The target is a transcription regulator PadR N-terminal domain-containing protein.

Target sequence: MPSQTNPDDRVTLLQGTLDLLILKTLVLGACHGQGIARSILRQSEEAFFVDHGSLYLALQRLEDKKWISAKWGVSENNRKARFYSLTAKGRQQLAEKTNEWQRLTRAMGLILNGGPGTEEV

Starting minibinder sequence: GPSRVERILSQFRERLGEEFADYRDEARAFIERVLRVAAREGIDLDEFVANIDVDDLLMAYSWDEDDDEDLAAFLRFLRSR

Backbone model:
Amino acid sequence: MPSQTNPDDRVTLLQGTLDLLILKTLVLGACHGQGIARSILRQSEEAFFVDHGSLYLALQRLEDKKWISAKWGVSENNRKARFYSLTAKGRQQLAEKTNEWQRLTRAMGLILNGGPGTEEV
Amino acid sequence: GPSRVERILSQFRERLGEEFADYRDEARAFIERVLRVAAREGIDLDEFVANIDVDDLLMAYSWDEDDDEDLAAFLRFLRSR
């Protein structure tokens, strides 16, 4: 069954969407879990409210696949935290998933807007 | 016997190994905060300590979790699965 937007106007994240967002966040550099959550919220202008449970499971999944790795470091709050980084495999997966989303977005635009156009703002 | 804090802290010590001494005071403060938030959420603390998977708490600790509402949401998530 497809996911649906809930009545709170939040965008419901499809399974693969969260993984892509995490990988994209880590392009900017290593980041701890709270930092990843804050970055996704900020960059989506609060459209993607990623609850900690979903983020927790996604990070475990990505680490198990070896798309990300983790090591201890010191956070901006001067506390020990585990920082996640993209691996080479993760960078490849980010590129593949980004291409898939770009193709989907273009196809959706062709159908919803009556075809390819120059109004891309 | 040992306090709720000490029971969880000893499991942190097992998981962190030799590095625990560097983290002890910070880990204790985090565990005290977890128990305070759990109590606020109406969670039975003896049941919580008896059933908690310390690896879940270590994950939250490792995220530099600094907002009690985010921690509360995470604790509710752990109990719901």

All structures and outcomes here are computational predictions, not laboratory measurements.

Trial 1 makes the substitutions S62A and F77V in the starting binder. Ser62, in helix 4, touches target Trp72 and Arg82, while Phe77, in helix 5, rests on target Gly53, Tyr56 and Leu57. The pair is predicted to impair binding, so the starting design remains the running best. The variant cannot be placed reliably on the target, and either smaller side chain may have cost packing.

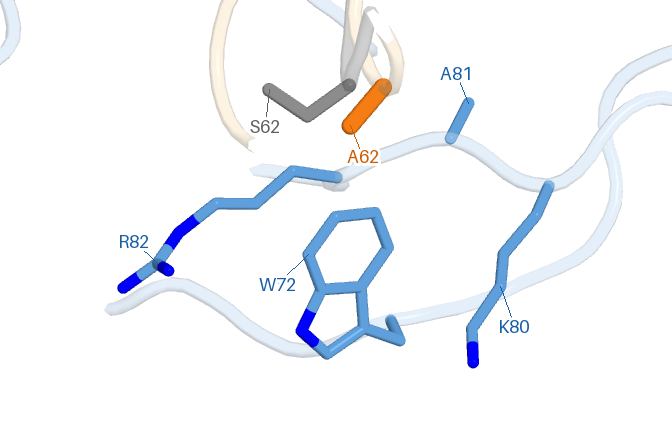
Binder substitution S62A is shown with the old side chain in gray, the new one in orange, and target Trp72, Lys80, Ala81 and Arg82 in blue. Only one of the repeated predictions is pictured each time, with dashes for its possible hydrogen bonds; a bond that most other predictions lack is treated as absent in the text.

Trial 2 combines M59D and W63E. Binder Met59, in helix 4, contacts target Tyr56, and Trp63, in the following loop, lies against target Gly33, His52, Leu55, Tyr56 and Leu59. Predicted affinity decreases, and both changes are dropped. No dependable bound structure emerges, plausibly because carboxylates are costly to bury against this largely nonpolar patch.

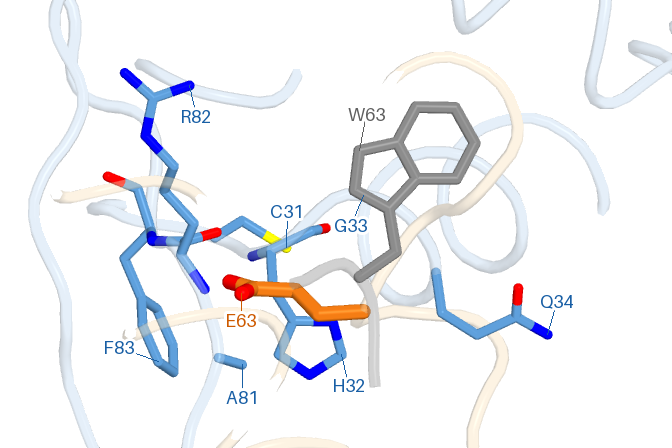
W63E is overlaid on the earlier design's pose near target His32, Gly33 and Gln34.

Trial 3 pairs S62F with E65P. Binder Ser62 shares a backbone hydrogen bond with target Arg82, and the binder's loop residue Glu65 hydrogen-bonds to target His52 and Arg79. The variant is predicted to bind more weakly and is set aside. Its position is uncertain, but the ring may crowd the backbone contact, or proline may restrict the loop.

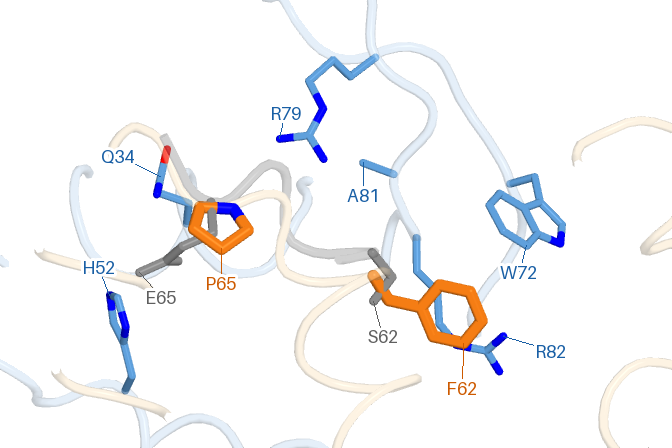
S62F and E65P appear with target His52, Trp72, Arg79 and Arg82.

Trial 4 introduces D56N and D64E. Binder Asp56, in helix 4, hydrogen-bonds to target Tyr56. Asp64, in the binder loop, hydrogen-bonds to target Ser75 and Asn77 and forms a salt bridge with Arg79. Together the substitutions are predicted to impair binding, and neither is kept. The complex is poorly defined. Both changes are conservative, so these polar contacts may depend on exact reach or charge.

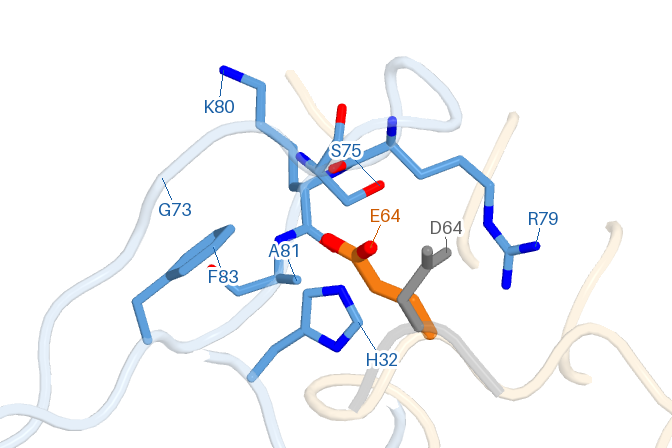
D64E is superimposed on the earlier pose beside target His32, Ser75 and Arg79.

Trial 5 tests S62I and D64Y, replacing the binder serine next to target Trp72 and the aspartate paired with target Arg79. Predicted affinity decreases, leaving the running best unchanged. No clear binding mode is found. Loss of the salt bridge or added bulk at either site could be responsible.

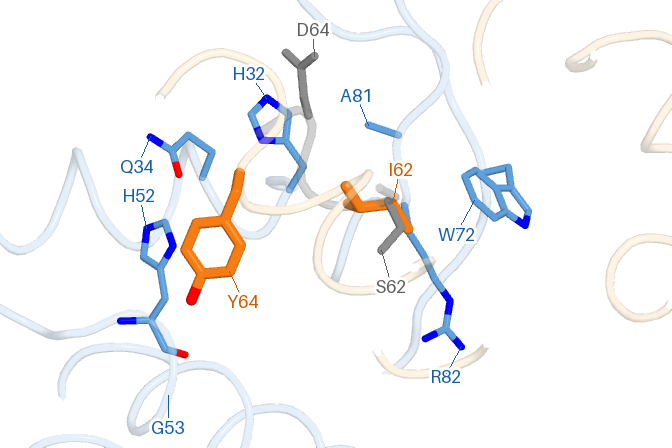
D64Y and S62I are laid onto the earlier pose with target His32, Gln34, Trp72 and Arg82.

Trial 6 applies Y61A and W63Q. Binder Tyr61, in helix 4, leans on target Trp72, while Trp63 covers the patch around target Leu55. This design is predicted to bind more weakly and is discarded. It has no well-defined placement, possibly because removing both aromatic rings leaves too little buried surface.

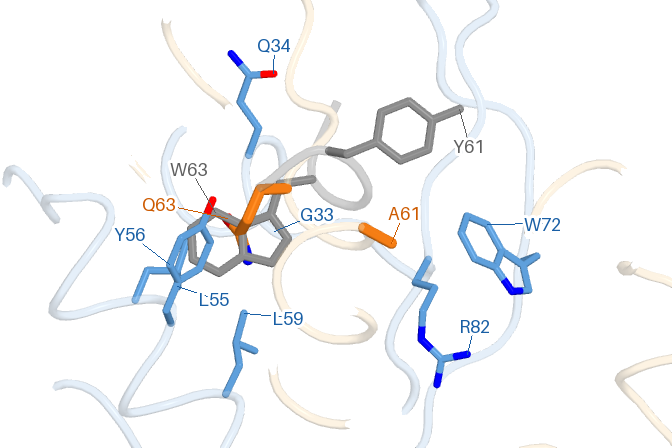
W63Q and Y61A are shown with target Gly33, Leu55, Tyr56 and Trp72.

Trial 7 joins D56L with R81P. Binder Asp56 hydrogen-bonds to target Tyr56, which the binder's C-terminal Arg81 only grazes. The combination is predicted to impair binding and is not retained. The new contacts are unresolved, although leucine cannot supply a side-chain hydrogen bond and proline could disturb the end of the chain.

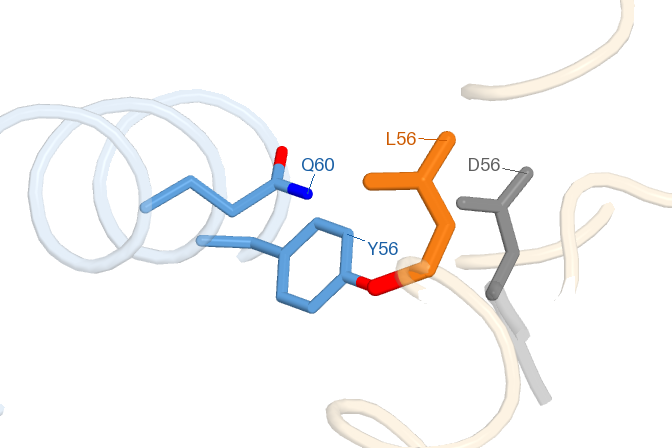
D56L is drawn beside target Tyr56 and Gln60.

Trial 8 makes M59A and W63Q, at binder positions that both touch target Tyr56. Predicted affinity decreases, and the starting design stays in place. The variant lacks a reliable bound arrangement. Every replacement of Trp63 has now accompanied a decline, which suggests that its large ring matters, though it has never been changed alone.

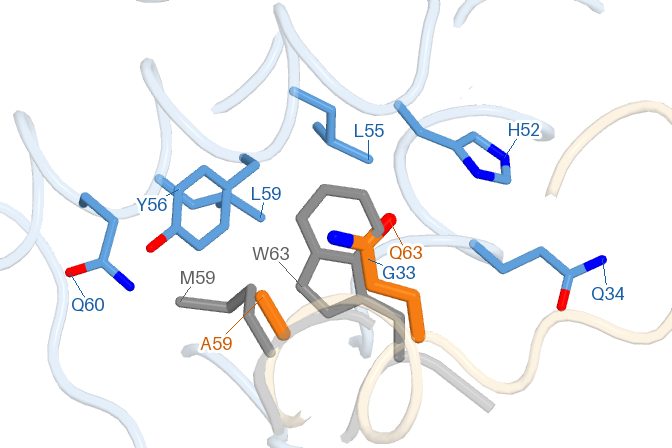
W63Q and M59A appear with target His52, Leu55, Tyr56 and Leu59.

Trial 9 introduces L16F in binder helix 1 and E26R in helix 2. Leu16 makes marginal contact with target Trp72, and Glu26 lies against target Arg79. Weaker binding is predicted, so the pair is dropped. The geometry is uncertain, but an arginine facing target Arg79 could bring charge repulsion.

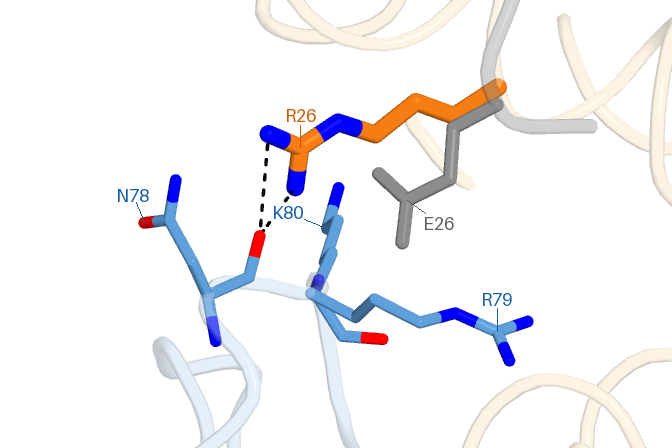
E26R is shown near target Asn78, Arg79 and Lys80.

Trial 10 combines E19D and F77Y. Binder Glu19, in helix 2, brushes target Trp72, and Phe77 sits on target Gly53, Tyr56 and Leu57. The substitutions are predicted to impair binding and are not carried forward. Without a trustworthy model of the complex the cause is unclear, though the added hydroxyl may fit poorly there.

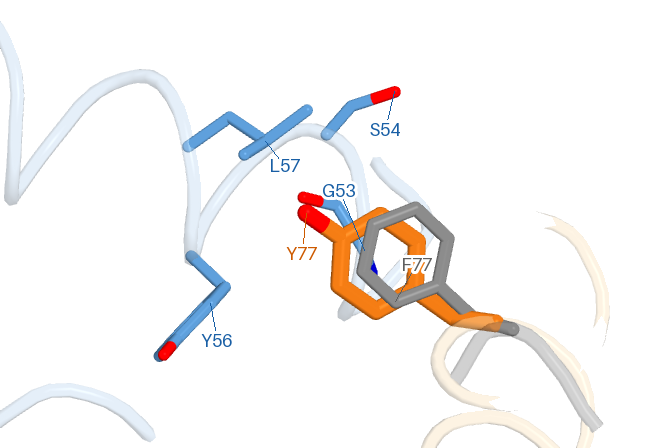
F77Y is overlaid on the earlier pose next to target Gly53, Tyr56 and Leu57.

Trial 11 makes D56G and M59F in binder helix 4, where Asp56 hydrogen-bonds to target Tyr56 and Met59 rests against the same residue. Predicted affinity increases greatly, and this variant becomes the running best.

Phe59 now fits against target Gly33, His52, Leu55, Tyr56 and Leu59, the patch that binder Trp63 covers in the starting design, and Gly56 hydrogen-bonds to target Tyr56 through its backbone. The binder also shifts. Its Asp53 gains a hydrogen bond to target Tyr56, Trp63 reaches target Ala37, and the Asp64 backbone bonds to target Gln34, while Ser62 loses its contacts with target Trp72 and Arg82. The rigid phenyl ring probably fills the nonpolar patch better than methionine, and glycine may let the helix approach more closely. The two contributions cannot be separated.

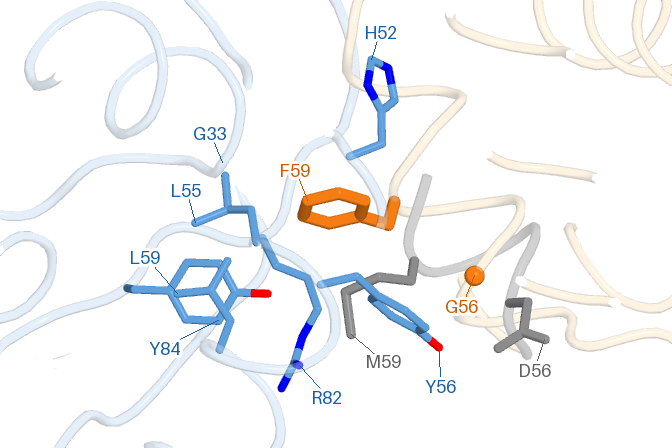
M59F and D56G are shown with target Gly33, His52, Leu55, Tyr56 and Leu59.

Trial 12 applies G56N and E65F to the new running best. Binder Gly56 has its backbone bond to target Tyr56, and Glu65 now forms a salt bridge with target Arg38. The variant is predicted to bind much more weakly and is rejected. It cannot be positioned with confidence. A side chain at binder position 56 may obstruct close approach, and phenylalanine at 65 gives up the charge pair.

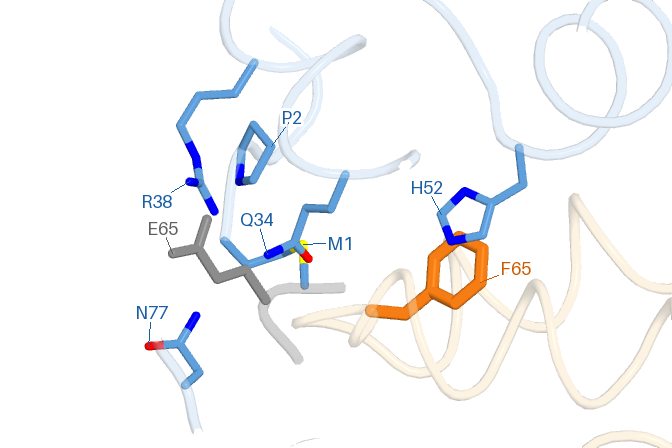
E65F is superimposed on the earlier pose near target Gln34, Arg38 and His52.

Trial 13 pairs D53N with F59V. The binder's loop residue Asp53 hydrogen-bonds to target Tyr56, and Phe59 occupies the patch around target Leu55 and Leu59. Predicted affinity decreases sharply, so the running best stands. Asn53 hardly reaches target Tyr56, while Val59 touches only that residue. Backbone hydrogen bonds from binder Gly56, Tyr61 and Asp64 disappear, although Asp64 gains a salt bridge with target Arg79. Valine is probably too short to fill the patch, but the lost Asp53 bond may also contribute.

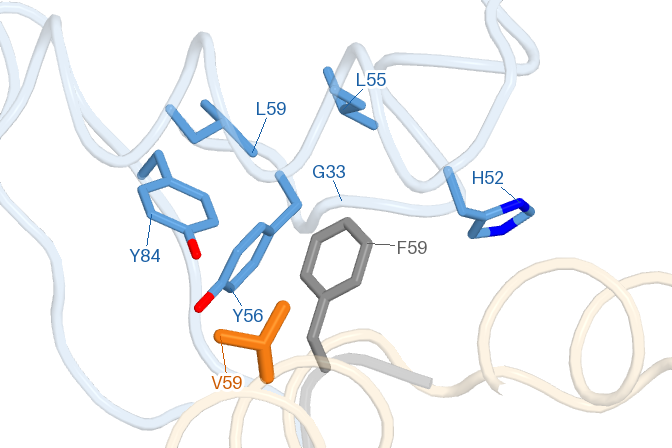
F59V appears with target Gly33, His52, Leu55, Tyr56 and Leu59.

Trial 14 introduces D68N and F74L in binder helix 5. Asp68 has no persistent contact with the target, whereas Phe74 lies on target His52, Gly53 and Tyr56. The pair is predicted to impair binding severely and is dropped. Asn68 likewise finds no steady partner, and Leu74 only skims target His52 and Gly53. Loss of the aromatic face is the likelier cause, though it is not tested alone.

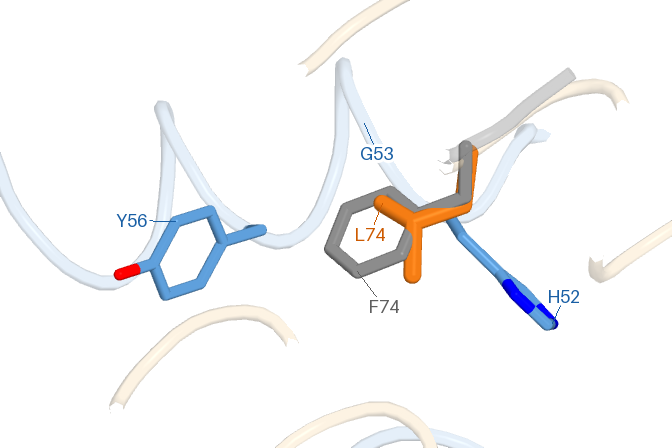
F74L is drawn with target His52, Gly53 and Tyr56.

Trial 15 tests E19Q and F74Y. In the running best, binder Glu19 forms a salt bridge with target Lys80, and Phe74 covers target His52, Gly53 and Tyr56. Predicted affinity is essentially unchanged, and the variant is not adopted. Tyr74 keeps the same partners, while Gln19 retains only faint contact with target Lys80. This suggests that either ring serves at position 74 and that the salt bridge adds little, unless opposing effects cancel.

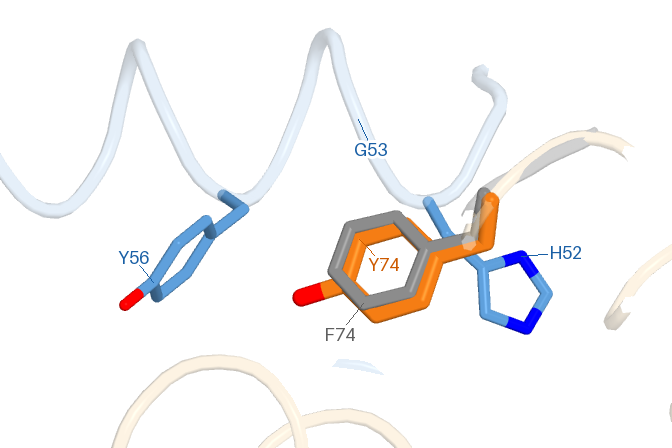
F74Y is shown beside target His52, Gly53 and Tyr56.

Trial 16 combines A60F and F77V. Binder Ala60, in helix 4, makes no consistent target contact, and Phe77 touches target Gly53, Tyr56 and Leu57. The design is predicted to bind more tightly and becomes the running best.

Phe60 now rests on target His52, and Val77 keeps target Gly53 and Leu57 but gives up Tyr56. Binder Arg81 gains a hydrogen bond to target Gln60, while binder Arg15 comes near the like-charged target Arg82. The new ring contact may supply the gain, or valine may let helix 5 settle differently. F77V also accompanied a decline in trial 1, with a different partner substitution and before the binder shifted, so valine cannot be called favorable in itself.

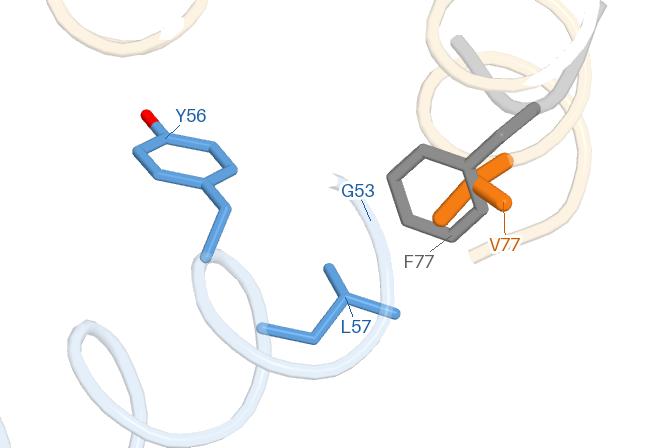
F77V appears next to target Gly53, Tyr56 and Leu57.

Trial 17 makes D55L and Y61D in binder helix 4. Asp55 lightly touches target Tyr56 and Trp72, and the Tyr61 backbone hydrogen-bonds to target Arg79. Predicted affinity decreases steeply, and neither substitution is kept. No reliable complex is obtained. The earlier contacts do not explain so large a loss, since aspartate could in principle keep the backbone bond.

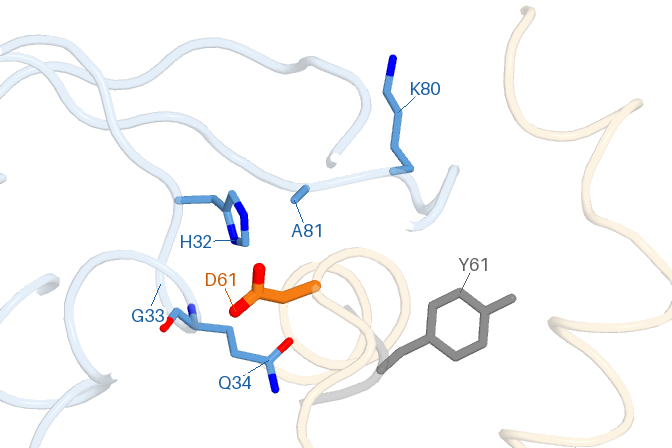
Y61D is laid onto the earlier pose near target His32, Gly33, Lys80 and Ala81.

The best design overall comes from trial 16 and carries D56G, M59F, A60F and F77V. It is predicted to bind far more tightly than the starting design, and its interface is modelled with confidence.

Final minibinder sequence: GPSRVERILSQFRERLGEEFADYRDEARAFIERVLRVAAREGIDLDEFVANIDVDGLLFFYSWDEDDDEDLAAFLRVLRSR

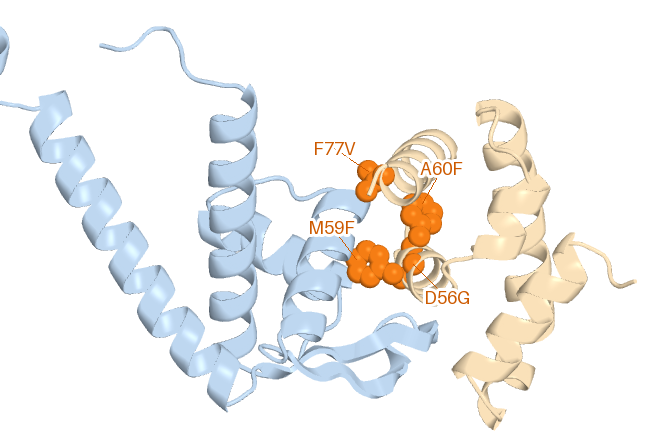
The whole final complex is shown with the target in pale blue, the binder in pale orange, and the side chains that differ from the start as orange spheres.

The predictions favor a binder that covers the target helix from His52 to Leu59, along with neighboring Gly33, with aromatic side chains. Binder Phe59 fills the central nonpolar patch, Trp63 extends the contact to target Gln34 and Ala37, and Phe60 adds a ring against target His52. Binder position 74 appears to need an aromatic residue, either phenylalanine or tyrosine, whereas valine suffices at 77 alongside Phe60. Around this core, the favored design has glycine at 56 and aspartate at 53, both hydrogen-bonded to target Tyr56, and Asp64 paired with target Gln34, Arg38 and Asn77.

The predictions disfavor small or charged residues at binder position 59, polar replacements for Trp63, leucine at 74, and asparagine or leucine at 56. They also argue for leaving binder Tyr61 through Glu65 intact and for keeping positive charge away from target Arg79. Because every trial changes two residues, each of these single-position preferences remains an inference.